Changes to a nanobody against an ArsR/SmtB family transcription factor

The target is a metalloregulator ArsR/SmtB family transcription factor from an unclassified Spirosoma.

Target sequence: MPNLSIDRAADVLKAVAHPSRIRIVLALTQQASINVSSLQQQLQLEQSLLSQHLTKLKDKKILISQRQGSEIYYSLADPTVVDVLQLMLILTESKRKHRV

Starting nanobody, numbered sequentially rather than by an antibody scheme: EVQLQESGGGLVQAGGSLRLSCAASGSTVSDHAMGWYRQAPGKQREVVAVIAQHGGTYYVDSVKGRFTISRDNAKNTVYLQMNSLKPEDTAVYYCNVYDNGNLGVKEWGKGTLVTVSS

Folding the sequences together gives this model.
């Protein structure tokens, strides 16, 4: 993976700054590659909304896609953002659960 | 079913070192974020270290520079190397595995006691 610049880091953070887009990225940590219909089922999103989110993530090179017949499959392009999201969510949830 | 078993705890003098091990079964440690937590008597369980799926790490400030989390995929085991131990590190240490989808704790280990004497 190329070294991130500040501009690239900002682009990545903006691209994942949405609950649905975070959920998409996390679903791809569970499976190496997922087609659109499976993502739609897992996330319970309308197809047009899911397509917009996938396009935003692909445009910022967080995801890659591959057509295979009539299906489009998505996978993580570089998993660096995964660690950031995982740590952020773990630490946020850990503080909430241990506050009392 | 996921099971986690810690080992390596014991009694050590201040300034000493211990290595904790967390052997996993029912899950592959490289597929998950993993953590170490500790709980001192009368206190809440607190995060000590986390290793994310692709190797990013977090440490609570009180252990930075002294503790190192790592994993060995061949042994399906996560480690906590604890150096320069202080009496304040005395606690039961628990490992855990996180669920990748919701990042809640999927399973806890049973704990291993670390006692640091002054």

Every structure and outcome here is a computed prediction, not a measurement.

The first candidate has proline in place of Ala52 in CDR2 and valine in place of Leu103 in CDR3. Computed binding falls far below that of the starting design, which remains the reference. Ala52 originally rests against target Asp83 and Leu87, and Leu103 against target Leu26, Gln86, Leu89 and Ile90. The changed binder cannot be placed reliably. Proline may distort its loop, or valine may be too short for that mostly nonpolar patch.

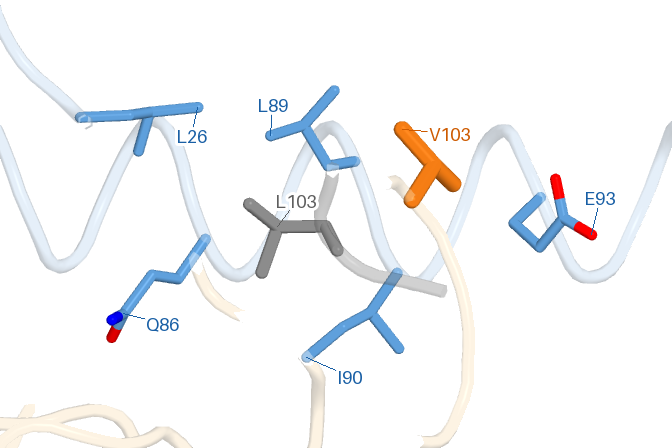
Valine in place of Leu103 near target Leu26, Gln86, Leu89 and Ile90, with the old side chain gray, the new one orange and target residues blue. Only one of the repeated predictions is pictured each time, with dashes for its possible hydrogen bonds; the text follows the consensus of the predictions, so the two can differ.

With phenylalanine in place of His54 in CDR2, the modelled interface improves. Both rings lie against target Pro79 and Val82, and the backbone hydrogen bond to target Asp83 persists. Histidine's side-chain bond to Asp83 is lost, so the gain probably comes from a better match between a nonpolar ring and its nonpolar neighbours. This becomes the reference.

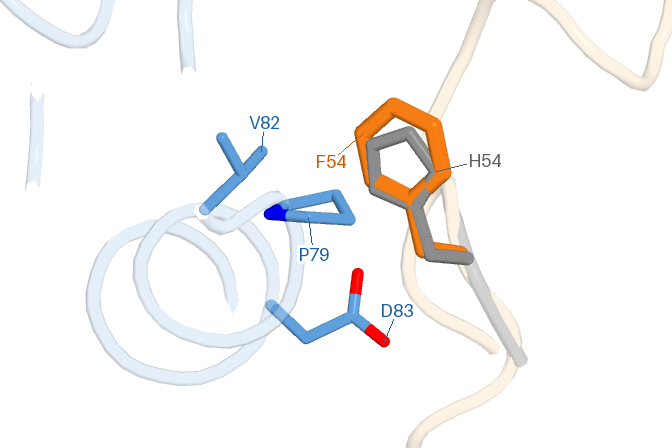
Phenylalanine in place of His54, with target Pro79, Val82 and Asp83.

Leucine in place of Gln53 in CDR2 leaves computed binding about level. Glutamine's side chain hydrogen-bonds to target Gln86 and the backbone of target Thr29. Leucine instead leans on Thr29, keeping the backbone bonds to target Asp83 and Gln86. Packing seems to offset the lost polar contacts, and the reference keeps Gln53.

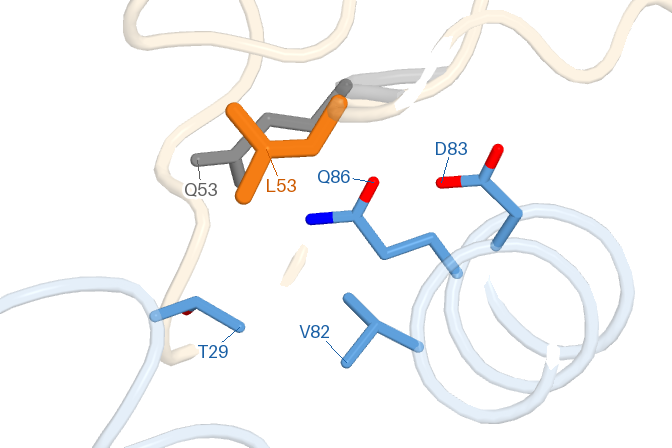
Leucine in place of Gln53, with target Thr29, Asp83 and Gln86.

The next candidate puts phenylalanine in place of both Gly56 and Leu103, serine in place of Thr57 and isoleucine in place of Tyr58. The predicted effect is negative. In CDR2, Phe56 adds packing against target Thr80, Asp83 and Val84, Ile58 reaches target Leu87 as well as Leu91, and Ser57 loses a marginal contact with Leu87. Meanwhile, Phe103 lacks leucine's contact with target Gln86, and binder Val50 parts from target Ile90. No single change can be blamed, and none is kept.

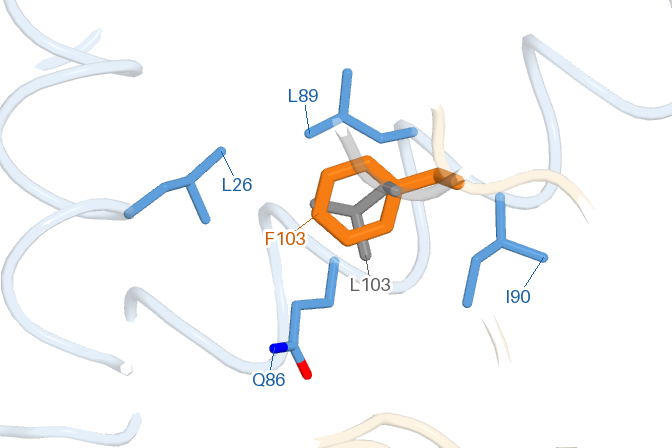
Phenylalanine in place of Leu103, with target Leu26, Gln86, Leu89 and Ile90.

Threonine in place of Asn100 in CDR3 has an essentially neutral predicted effect. Both residues touch target Gln30, and threonine also hydrogen-bonds to it. Such a bond may gain little over bonding to water. The reference stands.

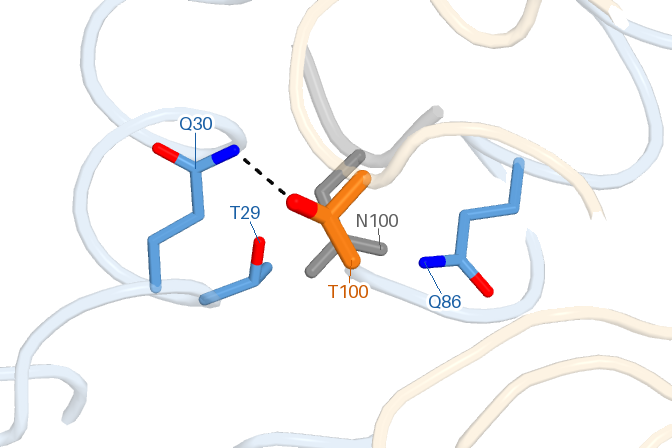
Threonine in place of Asn100, with target Thr29, Gln30 and Gln86.

Lysine in place of Val50, isoleucine in place of Thr57, leucine in place of Tyr58 and tryptophan in place of Tyr98 are together predicted to destabilize the complex severely. In the reference, these CDR2 and CDR3 positions cover target Leu87, Ile90 and Leu91. No dependable arrangement emerges for the candidate, so its contacts are unknown. A charge on this hydrophobic surface is a plausible cause, as is tryptophan's bulk. All are discarded.

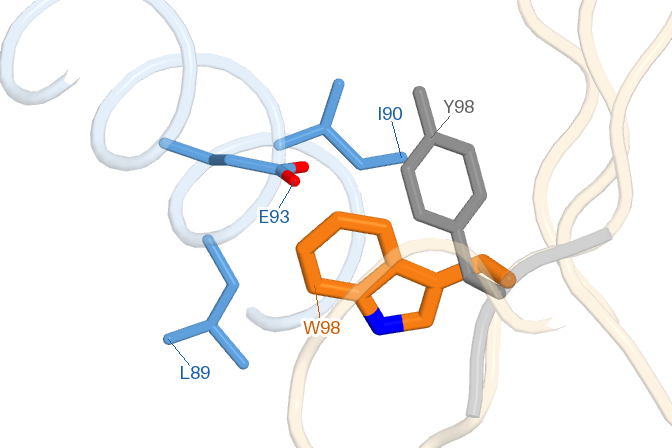
Tryptophan in place of Tyr98, with target Leu89, Ile90 and Glu93.

With histidine in place of Gln53, tyrosine in place of Phe54, methionine in place of Tyr58 and glutamine in place of Asn100, computed binding goes down. His53 touches target Thr29 but lacks glutamine's side-chain hydrogen bonds, while Tyr54 adds packing against target Asp83. Met58 and Gln100 stay on target Leu91 and Gln30, respectively. The unchanged binder Leu103 loses target Leu26 and Ile90, so part of the cost may be indirect. The reference is retained.

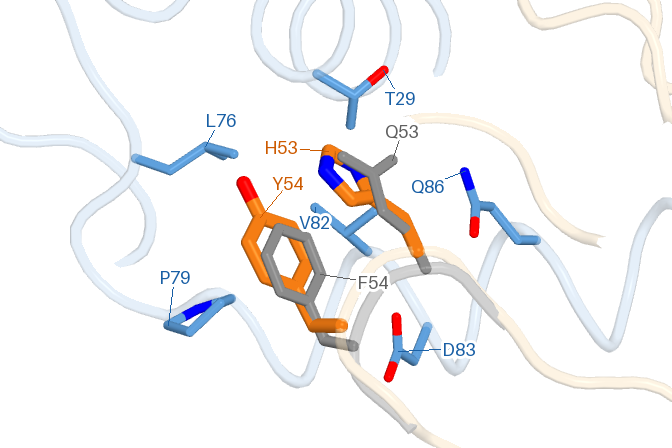
Tyrosine in place of Phe54 and histidine in place of Gln53, with target Thr29, Pro79, Val82, Asp83 and Gln86.

Methionine in place of Val50 and lysine in place of Gly56 make the modelled interface deteriorate. Met50 keeps target Leu87 and Ile90 and adds Leu91, and binder Phe54 gains target Leu76. Lys56 keeps the backbone bond to target Asp83 and lies against it, with no salt bridge evident despite the opposite charges. These contacts do not explain the decline. Neither change is kept.

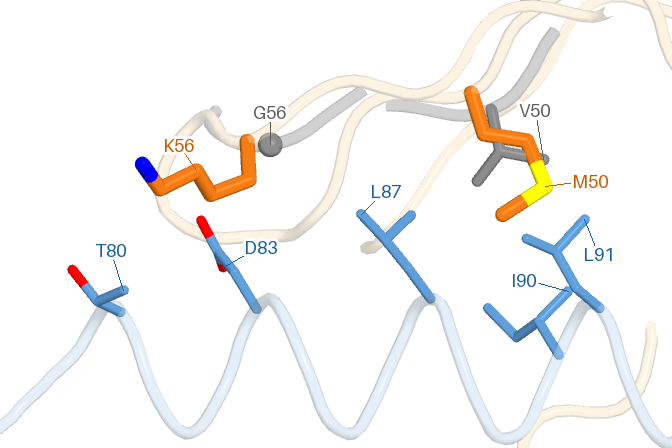
Methionine in place of Val50 and lysine in place of Gly56, with target Asp83, Leu87, Ile90 and Leu91.

Glycine in place of Tyr58 and threonine in place of Asn100 make computed binding go up. Tyrosine rests on target Leu91, whereas glycine only grazes Leu87 and Leu91. Binder framework residue Val47 now meets target Leu91 and Ser94, and Ala33 in CDR1 meets target Gln86. Thr100 hydrogen-bonds to Gln86 and leaves target Gln30, while binder Leu103 loses target Leu26, Gln86 and Leu89. Since Thr100 alone is neutral, removing the ring appears to matter, perhaps by letting the binder settle differently. Both changes enter the reference.

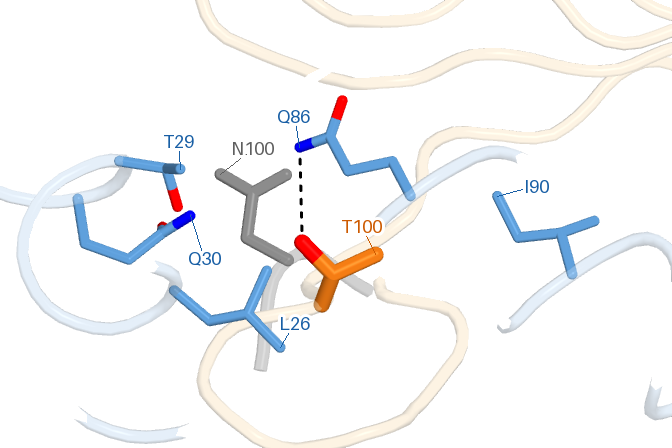
Threonine in place of Asn100, with target Thr29, Gln30, Gln86 and Ile90.

On this reference, leucine in place of Gln53 has a negative predicted effect. Leucine gives up the side-chain bond to target Gln86, touches target Thr29 and Val82, and adds a backbone bond to target Asp83. Binder Leu103 gains target Gln86, Leu89 and Ile90, but binder Ala33 and Thr100 both lose Gln86. A previously neutral change may be costly here because it disturbs the new arrangement around Gln86. It is set aside.

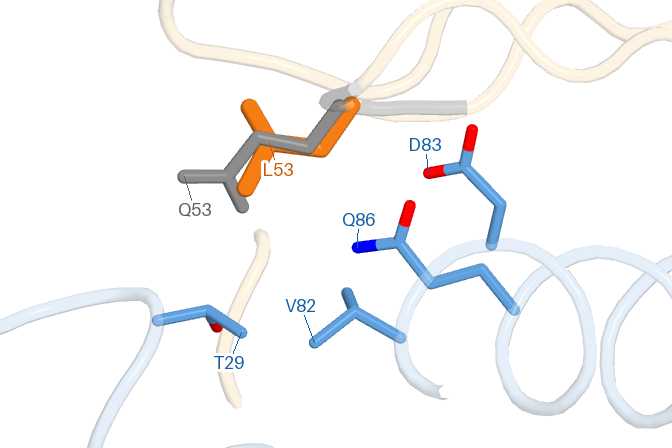
Leucine in place of Gln53, with target Thr29, Val82, Asp83 and Gln86.

Valine in place of Ala33, leucine in place of Gln53, threonine in place of Asn102 and leucine in place of Lys106 are together predicted to stabilize the complex. Leu53 again touches target Thr29 and makes backbone bonds to target Asp83 and Gln86. Val33 holds the Gln86 contact that alanine loses in the previous candidate. Binder Thr100 switches to a hydrogen bond with Thr29 and a backbone bond with Gln86, and binder Leu103 regains Gln86. The larger valine may be what accommodates Leu53, although Thr102 and Leu106, with no lasting target contact, could act through the shape of CDR3. All four pass into the reference.

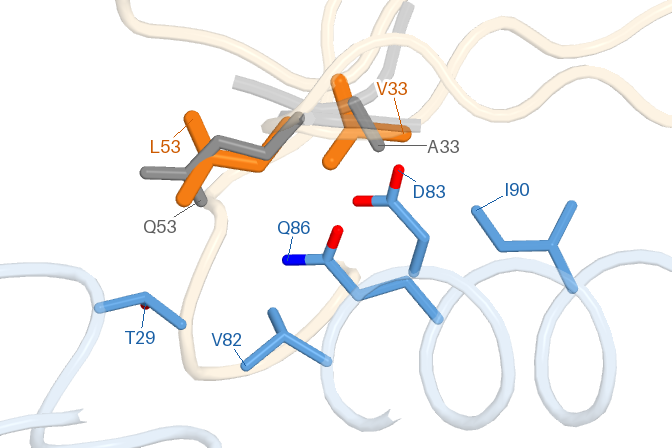
Leucine in place of Gln53 and valine in place of Ala33, with target Thr29, Asp83 and Gln86.

The next candidate has alanine in place of Val33, histidine in place of Phe54, tyrosine in place of Gly58 and asparagine in place of Thr100. Computed binding drops sharply. Ala33 scarcely reaches target Gln86, and Asn100 bonds to Gln86 but loses target Thr29. His54 adds a bond to the backbone of target Pro79. Tyr58 returns to target Leu91 while binder Val47 loses Leu91 and Ser94, suggesting that the two compete for that surface. The reference is unchanged.

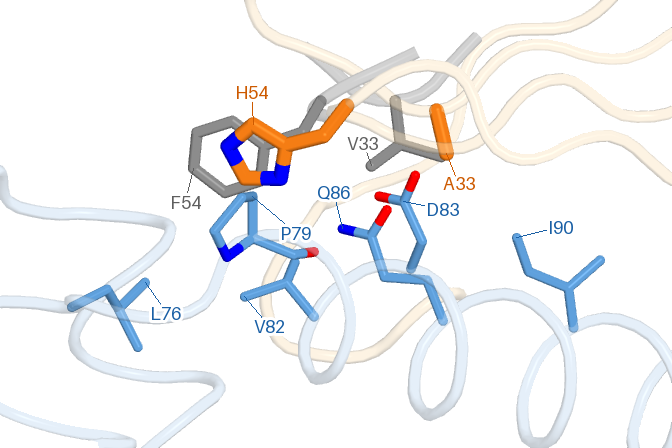
Histidine in place of Phe54 and alanine in place of Val33, with target Pro79, Val82, Asp83 and Gln86.

With tyrosine in place of Gly56, the modelled interface deteriorates. The backbone bond to target Asp83 survives and the ring lies against target Thr80 and Asp83, so the contacts offer no explanation. Candidates with phenylalanine or lysine here also fare worse, which suggests that the loop needs glycine's small size or backbone freedom. Gly56 stays.

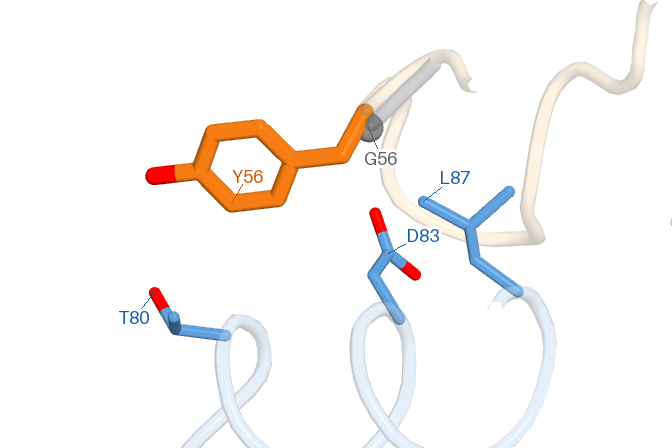
Tyrosine in place of Gly56, with target Thr80, Asp83 and Leu87.

Tyrosine in place of His32 in CDR1 and isoleucine in place of Val105 in CDR3 leave computed binding much the same. Neither position engages the target consistently, before or after, which probably accounts for the result. Neither change is adopted.

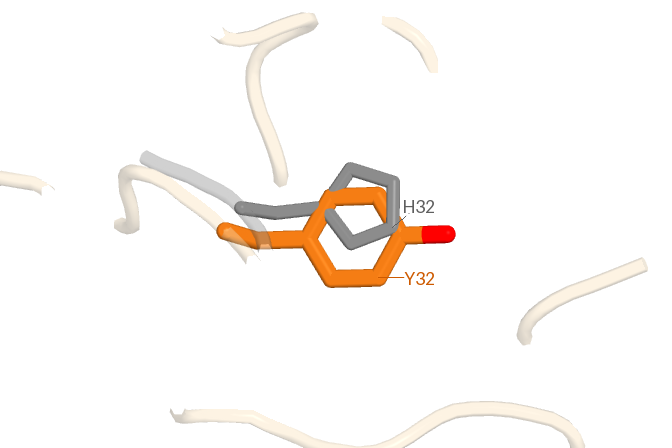
Tyrosine in place of His32, with no target residue near enough to draw.

Asparagine in place of Thr100 and leucine in place of Gly101 have a strongly negative predicted effect. Glycine only brushes target Leu26, Thr29 and Gln30, whereas leucine sits against Leu26, Ala27 and Gln30. Asn100 keeps the backbone bond to target Gln86 but loses the bond to Thr29, and binder Asp99 loses its bond to Gln30. The added packing seems a poor trade for these polar links from CDR3, and the reference holds.

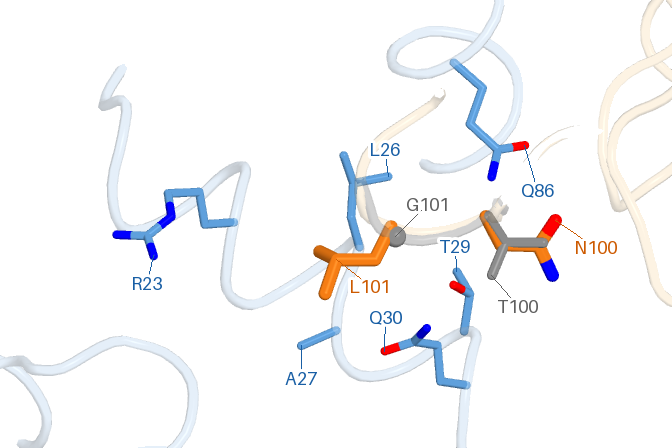
Leucine in place of Gly101 and asparagine in place of Thr100, with target Leu26, Ala27, Thr29, Gln30 and Gln86.

With isoleucine in place of Phe54, serine in place of Gly55, asparagine in place of Asp99 and aspartate in place of Gly101, the modelled interface deteriorates greatly. Ile54 keeps target Pro79 and Asp83 but loses Val82. Ser55 and Asn99 preserve the bonds to target Asp83 and Gln30, respectively, and binder Thr100 gains one to Gln30. Asp101 sits against target Leu26 and Gln30. Losing the ring, replacing glycines and setting a charge beside leucine could each contribute. Nothing is carried forward.

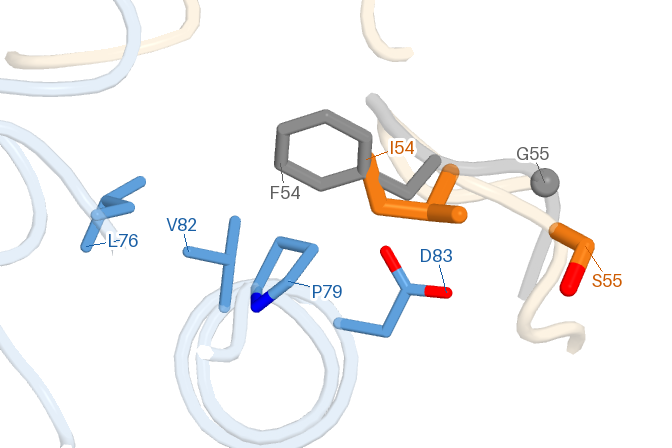
Isoleucine in place of Phe54 and serine in place of Gly55, with target Pro79, Val82 and Asp83.

Alanine in place of Val33 and tyrosine in place of Phe54 are predicted to destabilize the complex. Tyrosine keeps phenylalanine's contacts, but alanine only skims target Gln86 and Ile90. Binder Asp99 loses its bond to target Gln30, and binder Thr100 merely touches target Thr29, losing its bonds to Thr29 and Gln86. This fits a role for Val33 in supporting CDR3, though tyrosine's hydroxyl may also matter. Both changes are dropped.

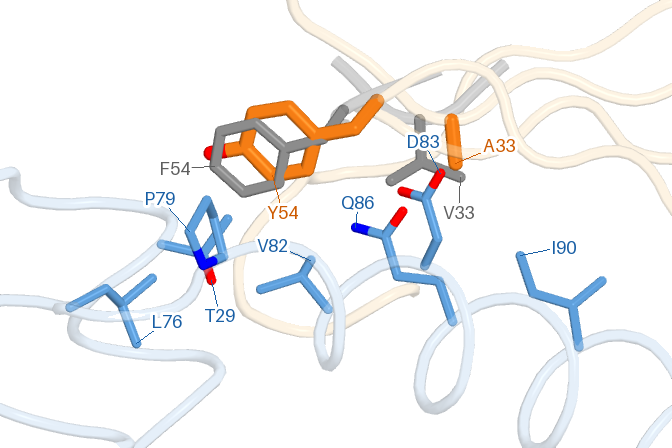
Tyrosine in place of Phe54 and alanine in place of Val33, with target Pro79, Val82, Asp83, Gln86 and Ile90.

The best design overall carries Val33, Leu53, Phe54, Gly58, Thr100, Thr102 and Leu106. Its computed binding is far better than the starting design's, and its interface is predicted with moderate confidence.

Final sequence: EVQLQESGGGLVQAGGSLRLSCAASGSTVSDHVMGWYRQAPGKQREVVAVIALFGGTGYVDSVKGRFTISRDNAKNTVYLQMNSLKPEDTAVYYCNVYDTGTLGVLEWGKGTLVTVSS

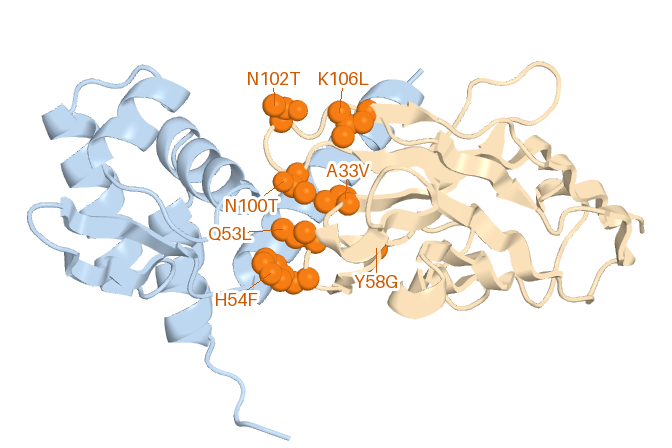
The whole final complex, with the target pale blue, the binder pale orange and side chains that differ from the start as orange spheres.

The predictions favor a binder that covers the target's helical surface from Pro79 to Ser94. Binder residues 53 to 56 make backbone hydrogen bonds to target Asp83, and phenylalanine at 54, over target Pro79 and Val82, is the only change that helps when tried alone. Binder Val50, Ala52, Tyr98 and Leu103 supply nonpolar surface for target Leu87, Leu89 and Ile90. Glycine at 58 appears to let binder Val47 reach target Leu91 and Ser94. Around target Thr29, Gln30 and Gln86, the favored binder residues come as a set: aliphatic side chains at 33 and 53, with aspartate at 99 and threonine at 100 for hydrogen bonds.

The predictions disfavor bulk at binder position 56. On the weaker evidence of combined changes, they also argue against lysine or methionine at 50, proline at 52, and replacing Gly101 or Leu103. Extra contacts often bring no predicted gain, particularly when existing ones are lost elsewhere.